# Shaping an antibody against GrlR

The target is GrlR, a negative regulator of the type III secretion system in Enterobacterales. The antibody's site on it is a patch of β-strands and neighbouring loops.

Target sequence: MKNGLYAVNFRSNNQDYGSGIVSVNNDAVNGGDFGFYYQGKFSGNQIKLSVRQFNSNAQSVFGPLNNFHLILSISDEGNNGYLLEGHVAENASFRLQVTAKKVADLTC

Starting antibody Fv: VH: EVQLVQSGAEVKKPGSSVKVSCKASGGTFSYSKISWVRQAPGQGLEWMGAIRVMYGTTNYAQKFQGRVTITADESTSTAYMELSSLRSEDTAVYYCARRDIYIPDAYYWGQGTLVTVSS VL: NFMLTQPHSVSESPGKTVTISCTRSSGRIDFFNVQWYQQRPGSAPTTVIYENNKRPSGVPDRFSGSIDSSSNSASLTISGLKTEDEADYYCQSGSVYGPGKIFGGGTKLTVL

This is the structural model for those sequences.
Amino acid sequence: MKNGLYAVNFRSNNQDYGSGIVSVNNDAVNGGDFGFYYQGKFSGNQIKLSVRQFNSNAQSVFGPLNNFHLILSISDEGNNGYLLEGHVAENASFRLQVTAKKVADLTC
Amino acid sequence: EVQLVQSGAEVKKPGSSVKVSCKASGGTFSYSKISWVRQAPGQGLEWMGAIRVMYGTTNYAQKFQGRVTITADESTSTAYMELSSLRSEDTAVYYCARRDIYIPDAYYWGQGTLVTVSS
Amino acid sequence: NFMLTQPHSVSESPGKTVTISCTRSSGRIDFFNVQWYQQRPGSAPTTVIYENNKRPSGVPDRFSGSIDSSSNSASLTISGLKTEDEADYYCQSGSVYGPGKIFGGGTKLTVL
Repeated sequence: MKNGLYAVNFRSNNQDYGSGIVSVNNDAVNGGDFGFYYQGKFSGNQIKLSVRQFNSNAQSVFGPLNNFHLILSISDEGNNGYLLEGHVAENASFRLQVTAKKVADLTC
Repeated sequence: EVQLVQSGAEVKKPGSSVKVSCKASGGTFSYSKISWVRQAPGQGLEWMGAIRVMYGTTNYAQKFQGRVTITADESTSTAYMELSSLRSEDTAVYYCARRDIYIPDAYYWGQGTLVTVSS
Repeated sequence: NFMLTQPHSVSESPGKTVTISCTRSSGRIDFFNVQWYQQRPGSAPTTVIYENNKRPSGVPDRFSGSIDSSSNSASLTISGLKTEDEADYYCQSGSVYGPGKIFGGGTKLTVL
């Protein structure tokens, strides 16, 4: 995944929807949304992303899950866009698709 | 037990707006995703939009973007759908549907609200 | 739109089995969970299948759902047909164009 700042949109297999922002710097991914922050590092085309609640009023797209990991595989969609797909490491029945679009270069 | 009770039938003129209410009982309203679905006479189901109650975040079908507004009031456990610039082709039964995150088999429908748009 | 295609109508005799198909034209049927709704004339829809193959409480086990990834389709199967099963049936899945939900066009089941 190229370095940059990305707008991300994600949807669960139960058709819940969310959005956030992530930075990608040398395969390191850091980001968040209104209620959760995400951290991980790509290994090849895969990432294990930690997702943790920081706002006790927020629910994830998986409802009661407030602290979990995502196992995601990435593919290049062209035009500075990427598709990620995978599942919650702790329960593979929770599945997720993510679209990522580069919105800016990193300042550093 | 989860129930959804919608406001009564309405007759509207073209160009006006309608606001349909959907009062929920049972479960925890904040954990709900409330969808609005319409059905024109003799036609199938058409998704209009939804609200995630806890966040107040809305998503609309592109067809209705700019004409539909979906809101929720947690103090009354009531969701609303407002459709503006009404046309005769907006004549339909409007349903609310509720999905709760903590009740995995909970896919509940309101009784429907007939909105008739006539000149 | 026409992302989920259902047969317009199906008919079968009491006691027999019917299968209603729901074919997805874009995106994968095996990603978004599929719901099935029953709508009797003059009534609101009710859910008979959620999450591809699960039944809500009170729905008889003669209703079953399945996914076929190779044909990119979902199916609702109703065995031991009863006259009370006569209704319109809609499949529903997620949109690939954003957060929306999509419905099939509906199938009228006639029990003769």

Heavy- and light-chain residues carry the prefixes H: and L:, while target residues have none. Numbering is sequential along each chain and follows no antibody scheme. All structures and outcomes here are computed predictions, untested by experiment.

## 1. L:K101G

What happens when L:K101, a CDR-L3 residue that only grazes Q15, becomes glycine?

The change is predicted to be harmless, and the starting design remains the running best. Glycine also grazes Q15, which suggests that the lysine side chain adds little.

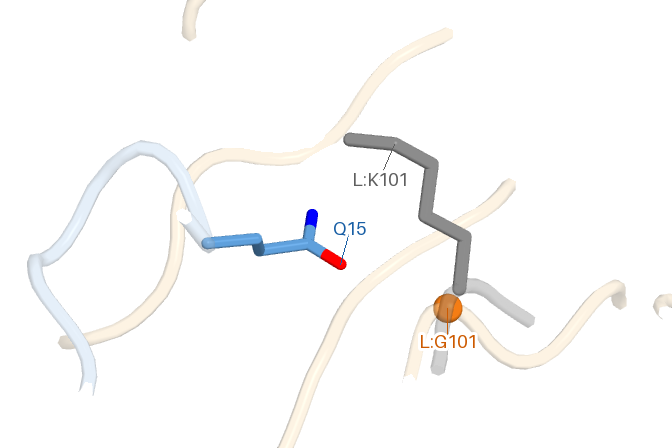
L:K101G beside Q15, with the old side chain in gray, the new residue in orange and the target in blue. The close-ups each come from a single predicted structure, whose polar contacts are dashed; a bond that most other predictions lack is treated as absent in the text.

## 2. L:R28Y, L:N33K, L:Q92S

L:R28 forms a salt bridge with E85, L:N33 hydrogen-bonds to N13, N14 and Q15, and L:Q92 bonds to Q15. What if all three are replaced?

Predicted affinity falls, and the changes are dropped. The mutant cannot be placed reliably on the target. Lost polar pairings may be responsible, but their effects cannot be separated.

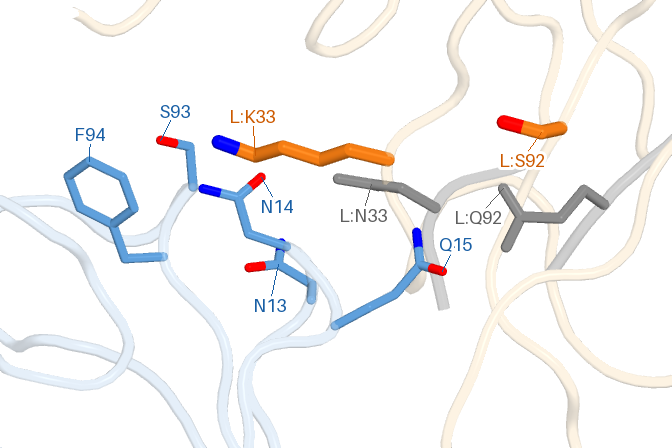
L:N33K and L:Q92S near N13, N14 and Q15.

## 3. L:R28N

In CDR-L1, L:R28 pairs with E85 while lying near the like-charged R95. How does asparagine fare there as the only change?

It is predicted to weaken binding, so arginine stays. There is no dependable pose to inspect, but losing a positive charge near the acidic E85 is a plausible cause.

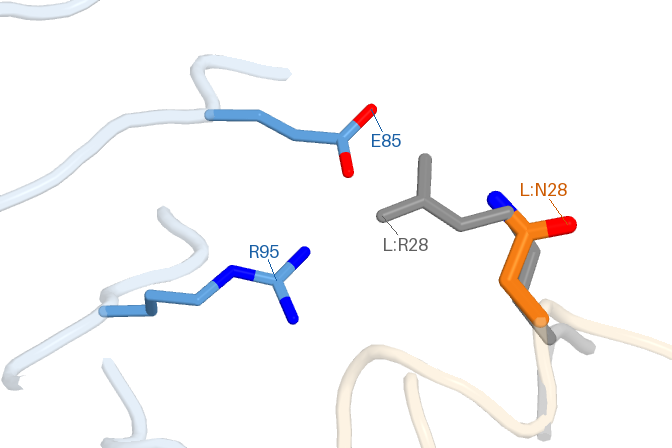
L:R28N with E85 and R95.

## 4. H:R52K, H:I101P, L:D30P

H:R52 hydrogen-bonds to Q59, H:I101 rests on G63, and the backbone of L:D30 bonds to R95. What do a lysine and two prolines do?

Together they are expected to enhance affinity, and this mutant becomes the running best. H:K52 forms a salt bridge with D16, H:P101 still meets G63, and L:P30 keeps its backbone bond while pressing against R95. The new charge pair or stiffer loops could account for the gain.

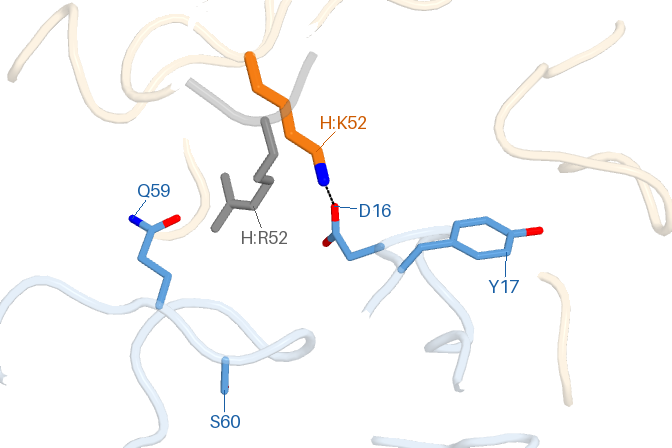
H:R52K with D16, Y17, Q59 and S60.

## 5. H:P101G, H:Y102Q, L:N33S

In CDR-H3, H:P101 and H:Y102 lie against G63 and P64, while L:N33 in CDR-L1 bonds to N13 and N14. How do smaller residues compare?

They score far below the running best and are discarded. No trustworthy pose emerges. A looser loop, the missing aromatic ring and serine's shorter reach could each contribute.

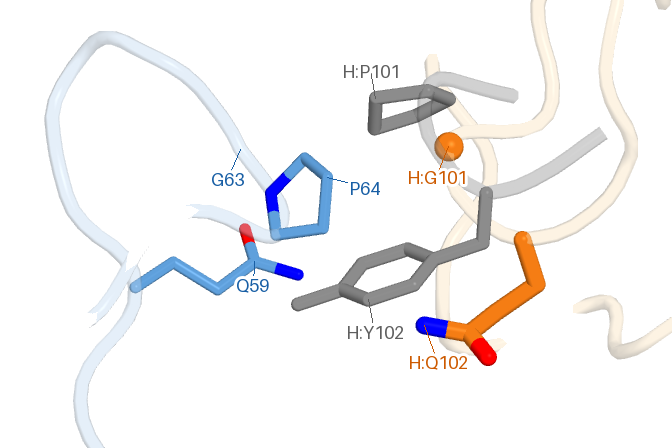
H:P101G and H:Y102Q overlaid on the earlier pose, near Q59, G63 and P64.

## 6. H:Y55A, L:P30D, L:N33G

H:Y55 now only skims N57, A58 and Q59, L:P30 contacts R95, and L:N33 bonds to N13 and N14. What follows from trimming two side chains and restoring the aspartate?

Predicted affinity rises, and all three changes are carried forward. H:A55 lightly touches F34 and N57, L:D30 and L:G33 keep backbone bonds to the target, and H:K33 gains a salt bridge with D16. Shedding an underused tyrosine may let the heavy chain settle better, though no change is tested alone.

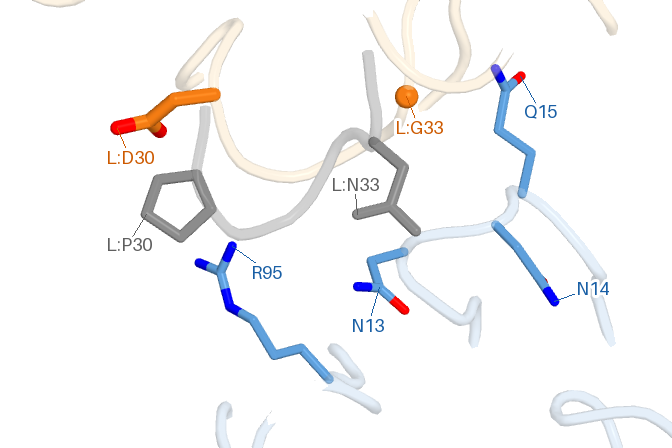
L:N33G and L:P30D with N13, N14, Q15 and R95.

## 7. L:R28K, L:S93T, L:G98W

L:R28 pairs with E85, L:S93 brushes Q15, and L:G98 bonds to R11 through its backbone. Do lysine, threonine and tryptophan make a difference?

The mutant scores about level with the running best, which is retained. L:T93 and L:W98 keep the old contacts, while L:K28 has no stable partner. Positive charge at L:28 may therefore matter more than a fixed salt bridge, unless the other changes compensate.

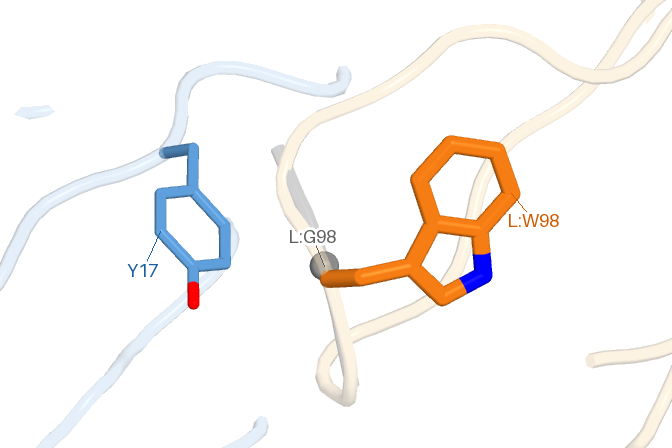
L:G98W beside Y17.

## 8. H:M54H, H:A55V, L:G33I

H:M54 leans on N57, H:A55 skims F34 and N57, and the backbone of L:G33 bonds to N13 and Q15. What comes of a histidine and two branched side chains?

They are predicted to be very harmful and are not kept. The mutant's placement is too uncertain to read contacts from, so crowding of the backbone bonds by isoleucine is only one possibility.

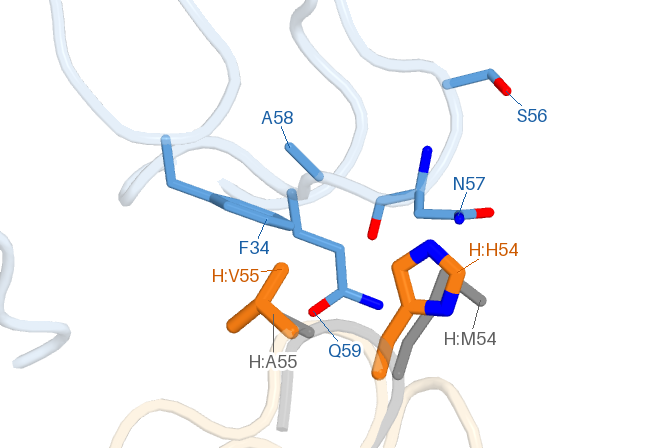
H:M54H and H:A55V overlaid on the earlier pose, near F34, N57, A58 and Q59.

## 9. L:G33N

L:G33 reaches N13 and Q15 through its backbone alone. What if asparagine returns?

Predicted affinity rises sharply, giving a new running best. L:N33 keeps the backbone bonds, nestles against N13 and hydrogen-bonds to N14. Its small, neutral amide seems well matched to this amide-rich turn. The gain in mutant 6 thus probably came despite the glycine.

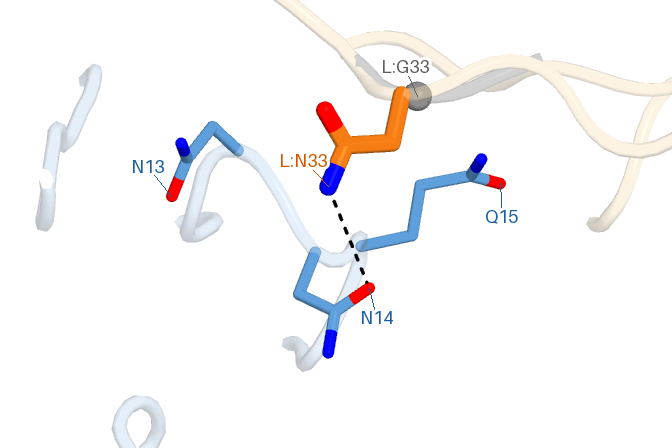
L:G33N with N13, N14 and Q15.

## 10. H:Y102K, L:R28N, L:G100A

H:Y102 sits against P64, L:R28 pairs with E85, and the backbone of L:G100 bonds to R11. How does the interface respond to replacing them?

The mutant is expected to reduce affinity greatly and is set aside. H:K102 scarcely reaches P64, and neither L:N28 nor L:A100 holds a lasting contact. L:R28N was unfavourable alone, so it probably explains part of the loss.

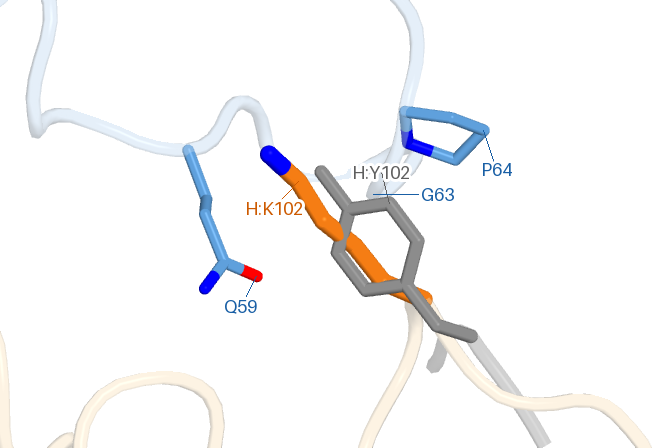
H:Y102K with Q59, G63 and P64.

## 11. H:Y31Q, H:A55N, H:N59V

H:A55 now rests on F34, while H:Y31 and H:N59 only graze Q59 and Y17, respectively. What do these heavy-chain changes bring?

Predicted affinity falls steeply, so the running best stands. H:Q31 stays marginal and H:V59 settles against Y17, but H:N55 leaves F34, and some light-chain packing is lost too. A polar amide may suit the F34 ring less well than alanine's methyl group does.

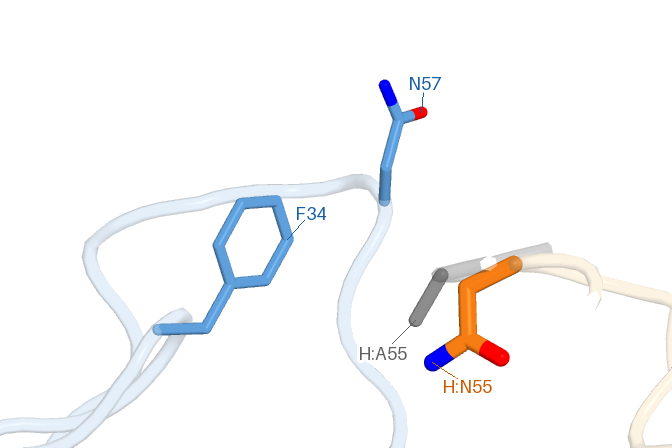
H:A55N with F34 and N57.

## 12. H:Y102F, L:S95R, L:Y97F

H:Y102 lies on P64. In CDR-L3, the backbone of L:S95 bonds to R11, and L:Y97 hydrogen-bonds to E77 and touches T99. What if both tyrosines lose their hydroxyls and the serine becomes arginine?

This is predicted to weaken binding greatly, and nothing is kept. H:F102 covers G63 and P64, but L:R95 and L:F97 make no persistent contact. The cost probably lies in CDR-L3, where phenylalanine cannot bond to E77 and arginine may repel R11.

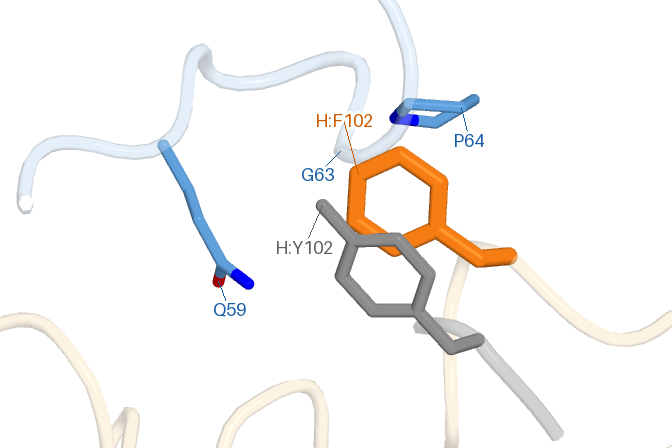
H:Y102F with Q59, G63 and P64.

## 13. H:Y31N, H:M54I, L:N33D

H:Y31 brushes Q59, H:M54 leans on N57, and L:N33 engages N13, N14 and Q15. How do asparagine, isoleucine and aspartate fare in their places?

The mutant scores below the running best and is dropped. Yet H:N31 gains a backbone bond to Q59, H:I54 meets N57 and Q59, and L:D33 forms a salt bridge with R95, although its bond to N14 is gone. The contacts do not clearly explain the decline.

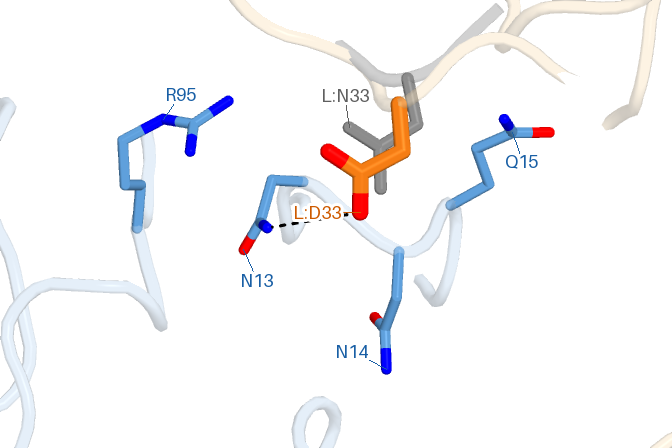
L:N33D with N13, N14, Q15 and R95.

## 14. H:Y31N, H:M54Y, L:G94V

H:Y31 and H:M54 still lie by Q59 and N57, and the backbone of L:G94 bonds to Q15. What happens when H:Y31N comes with a tyrosine and a valine?

The combination is predicted to strengthen binding and becomes the running best. H:N31 makes a backbone bond to Q59, and H:Y54 lies across A58 and Q59, bonding to the latter's backbone. L:V94 fits against R11 and Q15. H:K33 regains its salt bridge with D16, while L:N33 loses its bond to N14. Fuller packing in both areas may explain the gain.

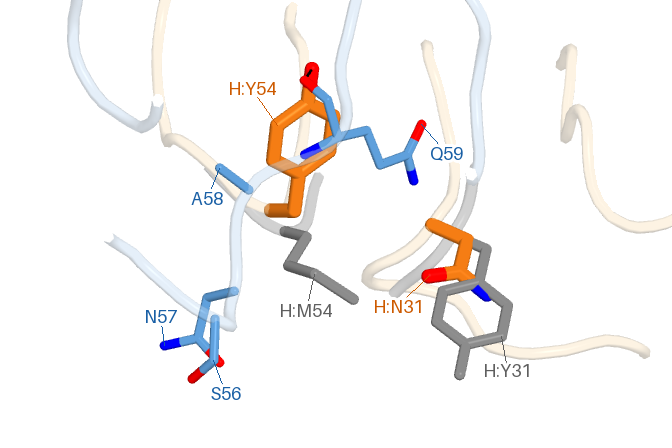
H:M54Y and H:Y31N with S56, N57, A58 and Q59.

## 15. L:R28E, L:F31V, L:Q92A

L:R28 pairs with E85, L:F31 spreads over E85, R95, L96 and Q97, and L:Q92 bonds to Q15. What do a reversed charge and two smaller side chains do?

Predicted affinity falls a long way, and the running best is unchanged. L:E28 finds no steady partner, L:V31 retains only Q97, and L:A92 hardly reaches Q15. Repulsion from E85 and lost aromatic packing are likely contributors.

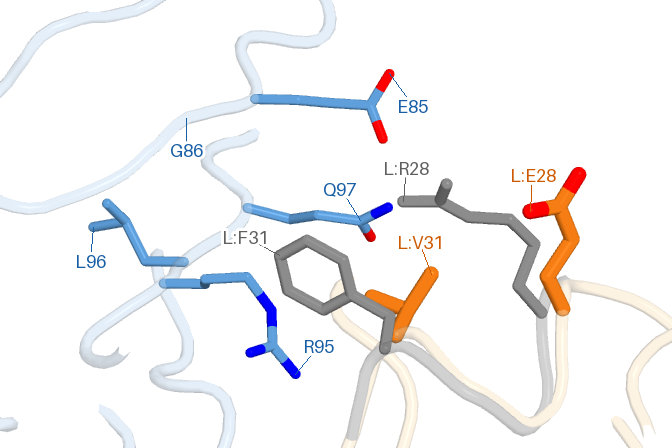
L:F31V and L:R28E with E85, G86, R95, L96 and Q97.

## What does GrlR want from a binder?

The best design overall is mutant 14, which scores far above the start and has a confidently modelled interface. It carries H:Y31N, H:R52K, H:M54Y, H:Y55A, H:I101P and L:G94V.

Final sequence: VH: EVQLVQSGAEVKKPGSSVKVSCKASGGTFSNSKISWVRQAPGQGLEWMGAIKVYAGTTNYAQKFQGRVTITADESTSTAYMELSSLRSEDTAVYYCARRDPYIPDAYYWGQGTLVTVSS VL: NFMLTQPHSVSESPGKTVTISCTRSSGRIDFFNVQWYQQRPGSAPTTVIYENNKRPSGVPDRFSGSIDSSSNSASLTISGLKTEDEADYYCQSVSVYGPGKIFGGGTKLTVL

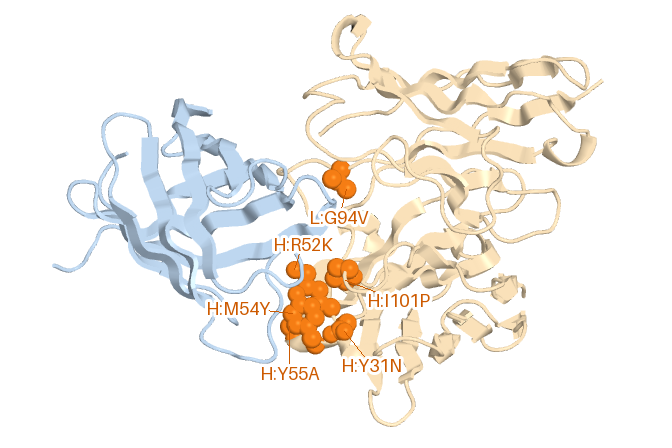
The final complex, with GrlR in pale blue, the antibody in pale orange and side chains that differ from the start as orange spheres.

The predictions most clearly favor two features of CDR-L1, each tested by a single change: asparagine at L:33 against the N13–Q15 turn, and a positive residue at L:28 near E85.

The other preferences are inferred from combined changes and modelled contacts. In the light chain, they are an aromatic L:31 over R95–Q97, valine at L:94, tyrosine at L:97 for E77, and a CDR-L3 backbone that bonds to R11. In the heavy chain, they are lysines at H:33 and H:52 for D16, tyrosine at H:54 on A58 and Q59, a small H:55 beside F34, and an aromatic H:102 on P64.

The predictions argue against removing or reversing the charge at L:28 and against replacing L:N33. More tentatively, they disfavor shrinking L:F31, placing arginine at L:95 and removing the hydroxyl of L:Y97.